Student: The target is a nucleotidyltransferase from a Gemmatimonadota bacterium, possibly just one domain.

Target sequence: MKAYQEPVDVRTKDGWPTTIHWRKLDYVVTKVLDYWILQSKWWIREEKRVYFEVQCRDGALMTIFKRDGEWVLAKVMD

Starting nanobody, numbered sequentially: QVQLVETGGGLVQTGGSLRLSCKASGRIRIITYNGWFRQAPGKERDFVAKINGLDDAATYADSVKGRFTISRDNASNMVYLLMNNLKPEDTAVYYCAATRDPYGDSEDPDDMDYWGQGTQVTVSS

Modelled complex:
Amino acid sequence: MKAYQEPVDVRTKDGWPTTIHWRKLDYVVTKVLDYWILQSKWWIREEKRVYFEVQCRDGALMTIFKRDGEWVLAKVMD
Amino acid sequence: QVQLVETGGGLVQTGGSLRLSCKASGRIRIITYNGWFRQAPGKERDFVAKINGLDDAATYADSVKGRFTISRDNASNMVYLLMNNLKPEDTAVYYCAATRDPYGDSEDPDDMDYWGQGTQVTVSS
């Protein structure tokens, strides 16, 4: 398991992540394992993150989040 | 592990209304889509409706558009199917279903991960 904080490109269908493009490779999502929304509290740095933990076709587990329209890779476990 | 339990089936006259309920329990945050399917005697299980867990956008089979409404209540972990203007051809066992598949646009019952036990809806002439 490795932690990251790198921009990634993510394709979605109806809001759900379907393909994660990271370091010139495509990771095809096969299952959503968890999702949650983390929002800064009302003391307000109005920063909303939508997190997804996903399983990919080749067995990789990835955690990604969307912040201000940008997708970020947080964690990978293969 | 997700468990689904349907309630609300019964006997109703043509033109009547009925609301089915589906209680979800367990690890329900893994569900990307909820749906309803139905199976008439001697037939395969057919798609009725589905709802996207992120934005509540709904999709319906052509045969029920304008008559049926799928909805969700996150606070109670309930999924509903409101059936208006019921017809005898709506008679079936109705099943609540759920999936973890992010693609979720399949109307194929084989793409669903979890099923309820089913509830009978009978529409009399």
């Amino acid at each position: 398991m490795k932690a990251y904080q790198e921009p990634v490109d993510v394709r979605t269908k109806d809001g759900w992540p379907t393909t994660i493009h990271w370091r010139k490779l495509d990771y095809v999502v096969t299952k959503v394992l968890d999702y949650w929304i983390l929002q800064s509290k009302w003391w307000i740095r109005e920063e909303k993150r939508v997190y997804f933990e996903v399983q990919c076709r080749d067995g990789a587990l990835m955690t990604i989040f969307k912040r201000d329209g940008e997708w970020v890779l947080a964690k990978v476990m293969d | 592990q997700v468990q689904l339990v349907e309630t609300g089936g019964g006997l109703v006259q043509t033109g009547g209304s009925l609301r089915l309920s589906c209680k979800a329990s367990g690890r329900i945050r893994i569900i990307t889509y909820n749906g309803w399917f139905r199976q008439a005697p001697g037939k395969e299980r057919d798609f009725v409706a589905k709802i996207n867990g992120l934005d509540d956008a709904a999709t319906y089979a052509d045969s029920v558009k304008g008559r049926f409404t799928i909805s969700r209540d996150n606070a109670s972990n309930m999924v509903y199917l409101l059936m208006n203007n019921l017809k005898p051809e709506d008679t079936a066992v109705y099943y609540c279903a759920a999936t973890r598949d992010p693609y979720g646009d399949s109307e194929d019952p084989d793409d669903m991960d979890y099923w309820g036990q089913g509830t009978q809806v009978t529409v009399s002439s």

Tutor: All structures and outcomes here are model predictions, untested by experiment.

Student: What does N52D+P102M do?

Tutor: It is expected to hurt. In CDR2, Asn52 hydrogen-bonds to the target's Trp16 and Asp14 backbone, while CDR3's Pro102 rests on target Val29 and Val32. The mutant has no reliable pose. Aspartate might repel Asp14, and methionine might loosen the loop, but the effects can't be separated.

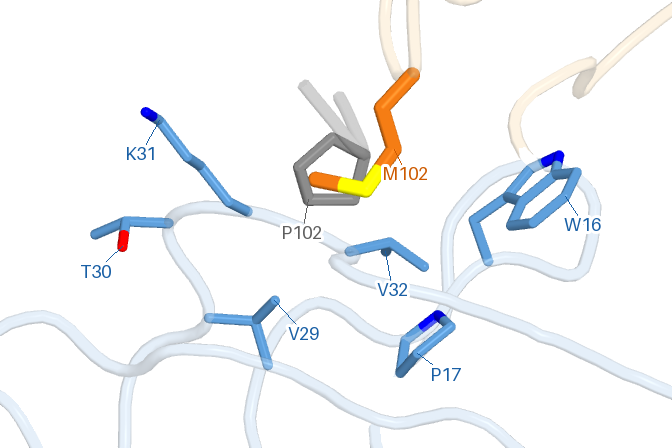
P102M near target Trp16, Val29 and Val32, with the old side chain gray, the new orange and the target blue. The close-ups each come from a single predicted structure, whose polar contacts are dashed; only those that persist from model to model count as bonds in the text.

Student: And G53Q+L54F, both in CDR2?

Tutor: This is a poorer predicted binder. Gly53 grazes the target's Trp16 and Tyr35, and Leu54 lies against its Gly15, Trp16, Tyr35 and Phe52. With both enlarged, the nanobody can't be placed confidently, and either could be responsible.

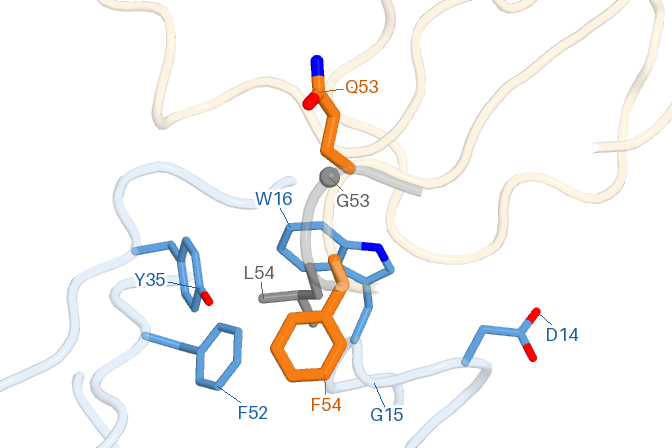
G53Q+L54F beside target Trp16, Tyr35 and Phe52.

Student: What about T32A+L54F?

Tutor: That pair is expected to help, and becomes the running best. In CDR1, Ala32 keeps threonine's contact with target Trp16 but drops target Val32. Phe54 keeps leucine's partners and adds target Val50, plausibly suiting this aromatic, nonpolar patch. The pose shifts, and binder Ile30, Ile31 and Tyr33 gain contacts with target Asp34, Tyr35 and Trp16, respectively. Neither mutation can take sole credit, though glutamine now looks the likelier problem in the previous mutant.

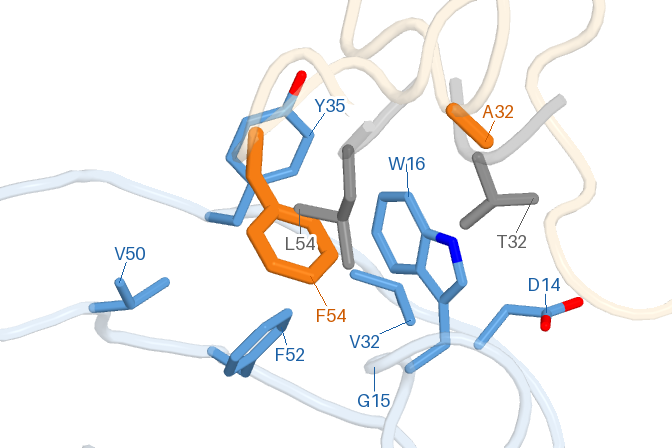
T32A+L54F with target Trp16, Val32, Tyr35, Val50 and Phe52.

Student: Does I28T matter?

Tutor: Predicted binding is about the same, so Ile28 stays. Neither side chain at this CDR1 position touches the target consistently.

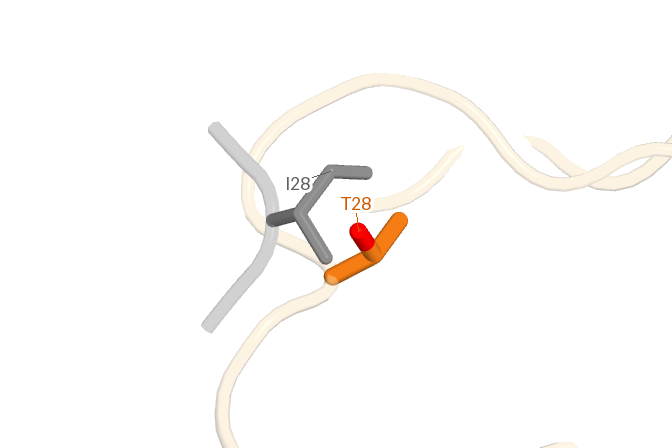
I28T, with no target residue close enough to draw.

Student: How does G53L fare?

Tutor: It is a far poorer predicted binder. In the running best, Gly53 makes a backbone hydrogen bond to target Tyr35, whereas the leucine mutant has no dependable pose. So close an approach probably leaves little room for a side chain.

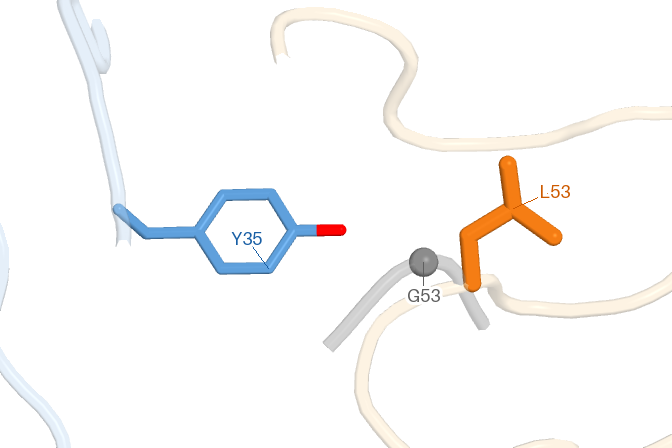
G53L next to target Tyr35.

Student: And R100S, in CDR3?

Tutor: It is expected to help, and is carried forward. Neither arginine nor serine holds a steady target contact here, but binder Tyr103 gains packing against target Thr30 and Lys31. Arg100 began near that lysine, so removing its positive charge may ease the loop's approach. That is uncertain, since the pair had already separated.

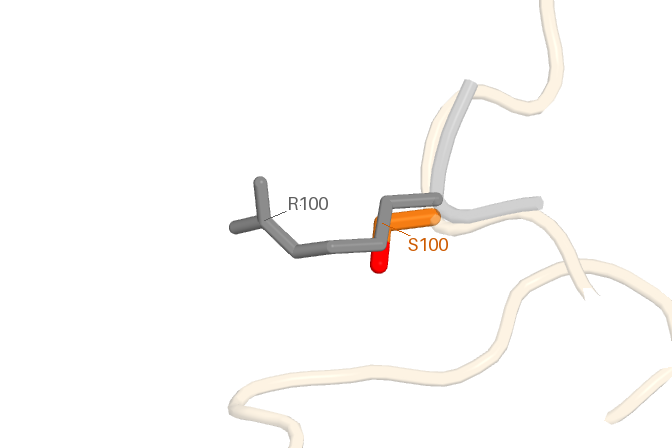
R100S, with no target residue within drawing range.

Student: What happens with P102F?

Tutor: That should hurt predicted binding badly. Pro102 sits against target Trp16 and Val32, and no convincing pose emerges with phenylalanine. Proline's compact ring probably both fits this spot and shapes CDR3.

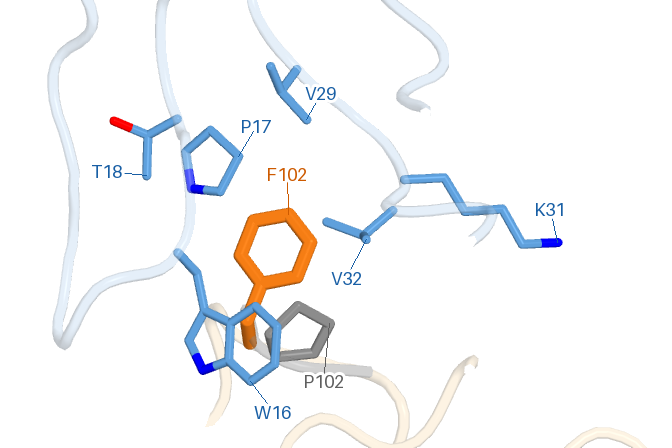
P102F near target Trp16, Val29 and Val32.

Student: How about G53E?

Tutor: It is a much poorer predicted binder. Glycine's backbone bond to target Tyr35 gives way to an uncertain pose. Since nonpolar leucine fares similarly, bulk or lost backbone flexibility seems a better explanation than charge.

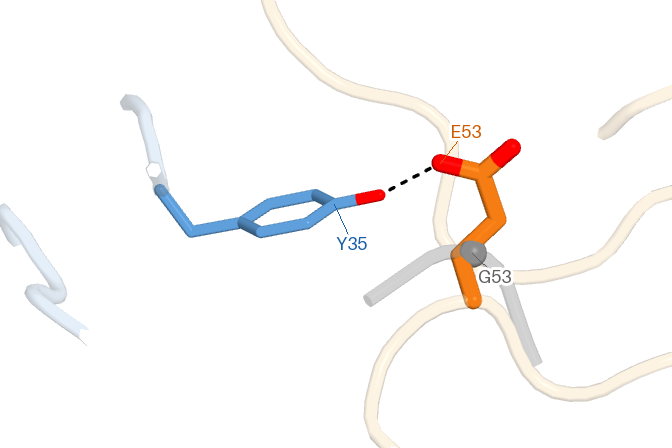
G53E beside target Tyr35.

Student: What does R29K change?

Tutor: Little difference is expected, and Arg29 stays. This CDR1 arginine hydrogen-bonds to the backbone of target Leu33, while lysine only brushes Leu33 and Asp34. That bond seems dispensable, at least with the positive charge retained.

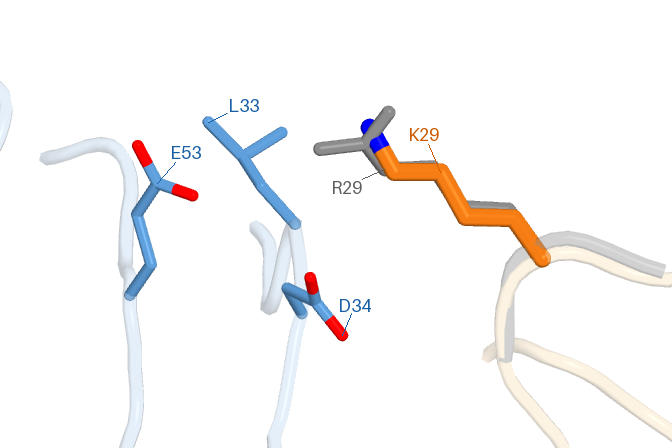
R29K near target Leu33, Asp34 and Glu53.

Student: And R29W+A32G?

Tutor: Together they are expected to hurt greatly. Binder Arg29 bonds to target Leu33 and Ala32 touches target Trp16, but the mutant lacks a trustworthy pose. Tryptophan trades charge for bulk, and glycine removes a packing methyl group, so either might be the cause.

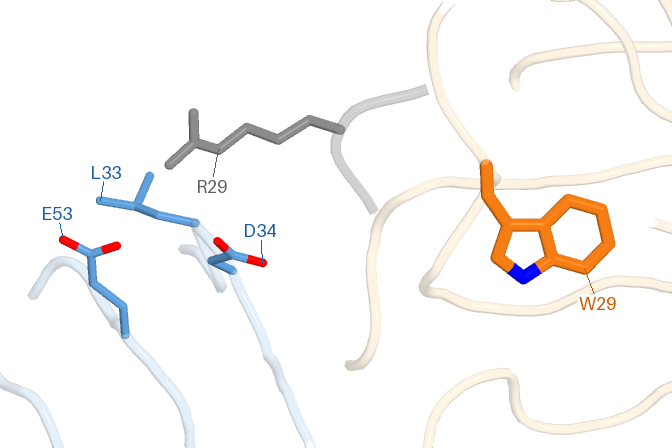
R29W near target Leu33, Asp34 and Glu53, with the mutant laid onto the earlier design's pose.

Student: What about A32L?

Tutor: The mutant is a far poorer predicted binder. Leucine extends alanine's contact with target Trp16 to target Val32 and Tyr35. However, the pose shifts, and binder Ile30 loses its hold on target Val32, Asp34 and Tyr35. Leucine apparently crowds out its neighbor.

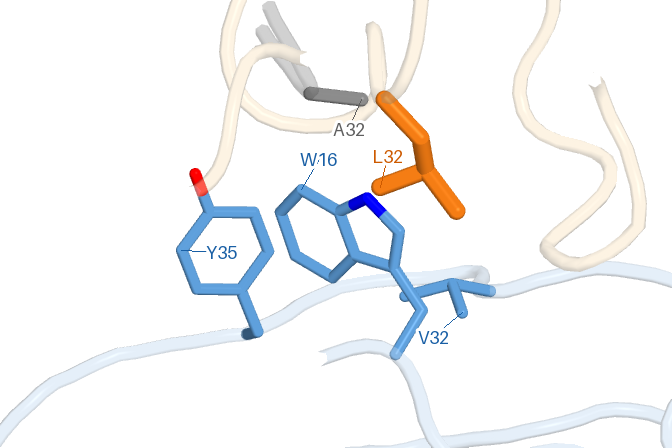
A32L among target Trp16, Val32 and Tyr35.

Student: How does Y103L do?

Tutor: It is expected to hurt severely. CDR3's Tyr103 spreads across the target's Trp16 to Thr18 and Val29 to Val32, and hydrogen-bonds to its Pro17 backbone. The leucine mutant can't be positioned reliably, probably because it lacks both the broad ring and the hydroxyl.

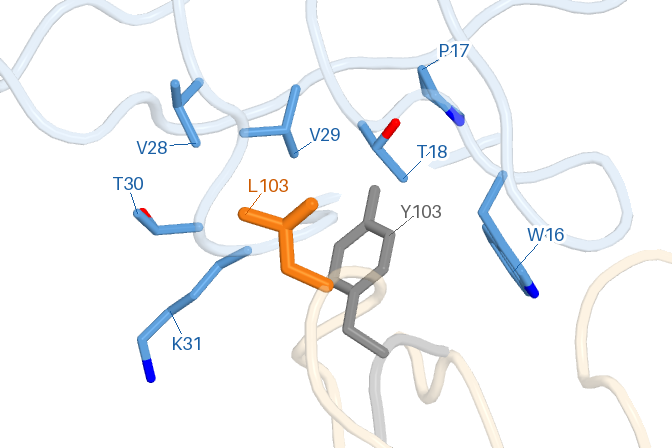
Y103L near target Trp16, Pro17, Thr18 and Val29.

Student: And I31Y, in CDR1?

Tutor: This gives a poorer predicted binder. Ile31 makes a backbone hydrogen bond to target Tyr35, whereas tyrosine merely skims target Trp16. The pose moves, and despite new bonds elsewhere, binder Ile30 leaves target Val32 and binder Tyr33 loses its bond to Trp16. Isoleucine may help hold the loop's shape.

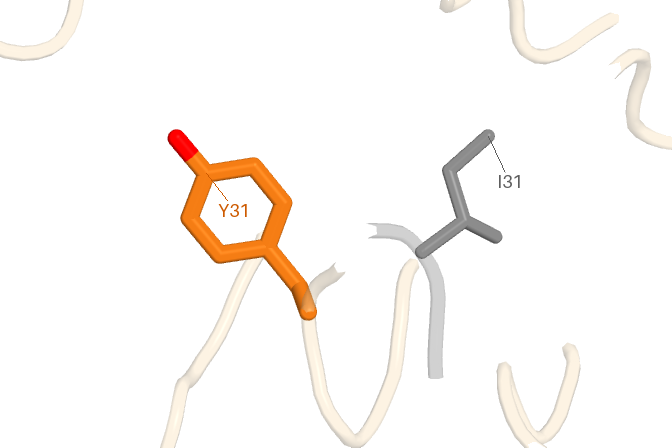
I31Y, with no target residue near enough to show.

Student: What comes of I30V+F54Y?

Tutor: They are expected to hurt. Binder positions 30 and 54 both lose contact with target Tyr35, picking up target Trp16 and Val50, respectively. Binder Ile31's backbone bond to Tyr35 goes too, as does binder Tyr33's grip on Trp16. Either the shorter valine or the added hydroxyl could be unsettling this patch.

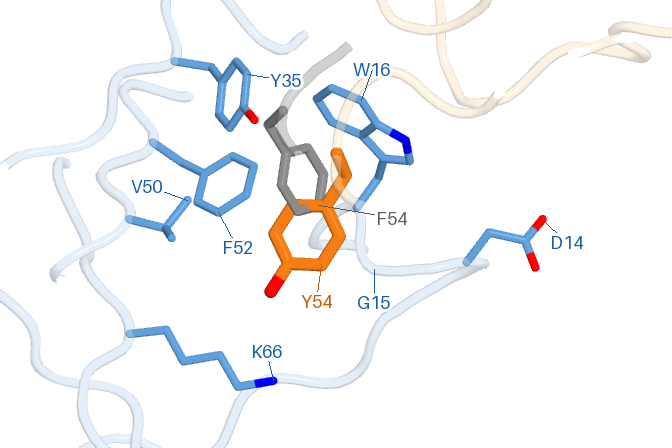
F54Y near target Trp16, Tyr35, Val50 and Phe52.

Student: And N52R?

Tutor: It is a better predicted binder and becomes the running best. Like asparagine, arginine hydrogen-bonds to the target's Asp14 backbone and lies against its Trp16, while binder Tyr103 gives up target Thr30 and Lys31. These contacts don't explain the gain. A positive charge may suit the acidic Asp14 and aromatic Trp16, though no salt bridge appears.

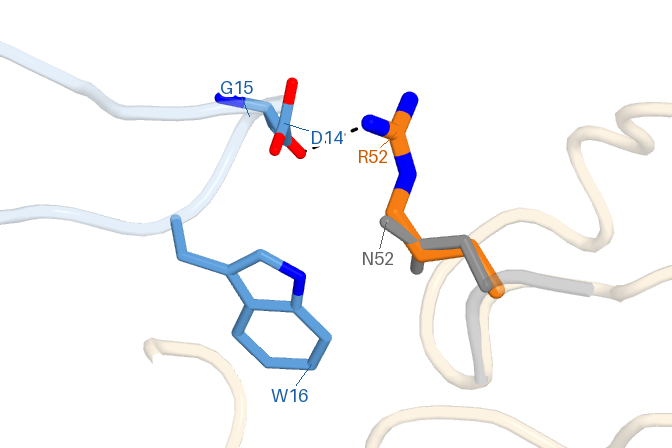
N52R beside target Asp14, Gly15 and Trp16.

Student: What does A32L do with Arg52 present?

Tutor: It is still expected to hurt. Leucine again reaches beyond target Trp16 to Val32 and Tyr35, and binder Ile30 again loses its packing. A salt bridge gained between binder Arg29 and target Asp34 apparently doesn't compensate.

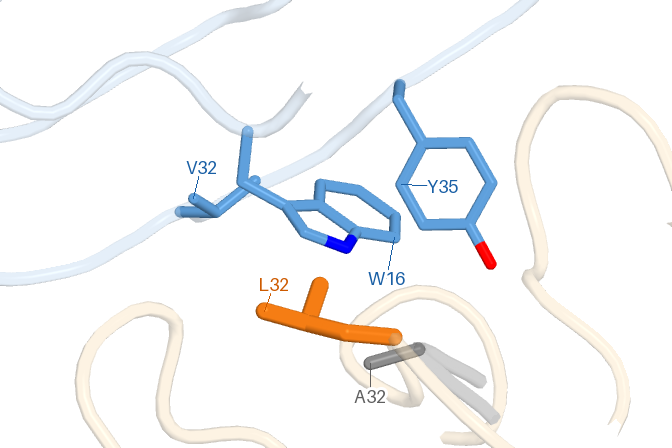
A32L in the Arg52 design, with target Trp16, Val32 and Tyr35.

Student: And I31M?

Tutor: It is a poorer predicted binder. Methionine keeps isoleucine's backbone bond to target Tyr35, and binder Arg29 gains bonds to target Asp34 and Tyr35. Yet binder Ile30 comes away from target Val32, Asp34 and Tyr35. Like tyrosine, methionine lacks isoleucine's branch next to the backbone, which may be what positions CDR1.

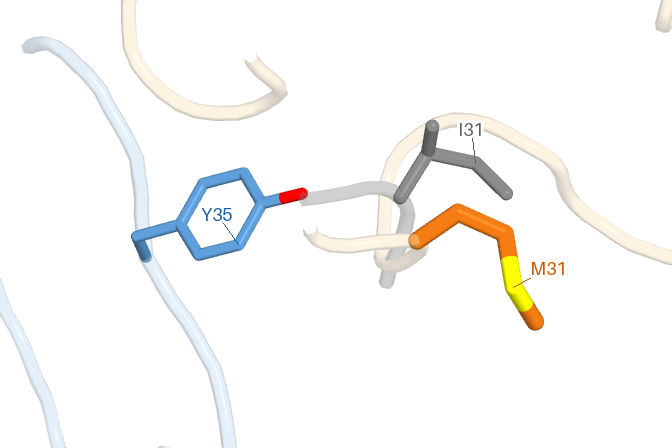
I31M next to target Tyr35.

Student: Which design is best overall?

Tutor: The one carrying T32A+N52R+L54F+R100S. It is a far better predicted binder than the start, with moderate confidence in its interface.

Its sequence: QVQLVETGGGLVQTGGSLRLSCKASGRIRIIAYNGWFRQAPGKERDFVAKIRGFDDAATYADSVKGRFTISRDNASNMVYLLMNNLKPEDTAVYYCAATSDPYGDSEDPDDMDYWGQGTQVTVSS

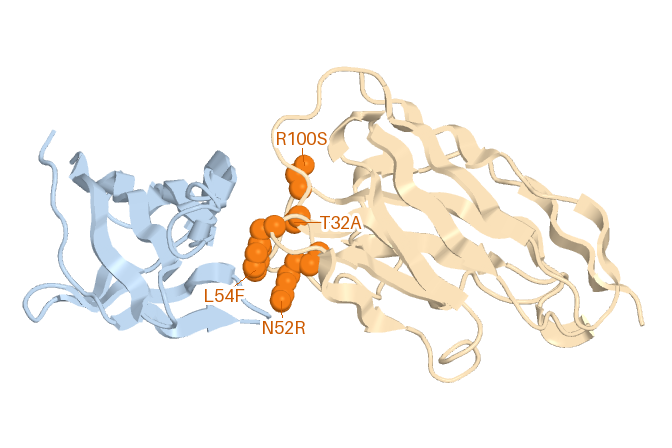
The whole final complex, with the target pale blue, the binder pale orange and the side chains that differ from the start as orange spheres.

Student: So what does this target want from a binder?

Tutor: The predictions favor packing all three loops around the target's Trp16, with further contacts at its Val32 and Tyr35.

In CDR1, they favor nonpolar Ile30 on the target's strand, branched Ile31 with a backbone bond to target Tyr35, a small Ala32, and Tyr33 against target Trp16. In CDR2, they favor arginine at 52 near target Asp14, glycine at 53, and phenylalanine at 54 on the nonpolar patch, although that phenylalanine is never assessed alone. In CDR3, they favor compact Pro102, the broad ring of Tyr103, and a small, neutral serine over arginine at 100.

Binder positions 28 and 29 tolerate threonine and lysine, respectively. The predictions argue against adding bulk at binder positions 32, 53 or 102, replacing Ile31 or Tyr103, and accepting new contacts that cost Ile30 its packing.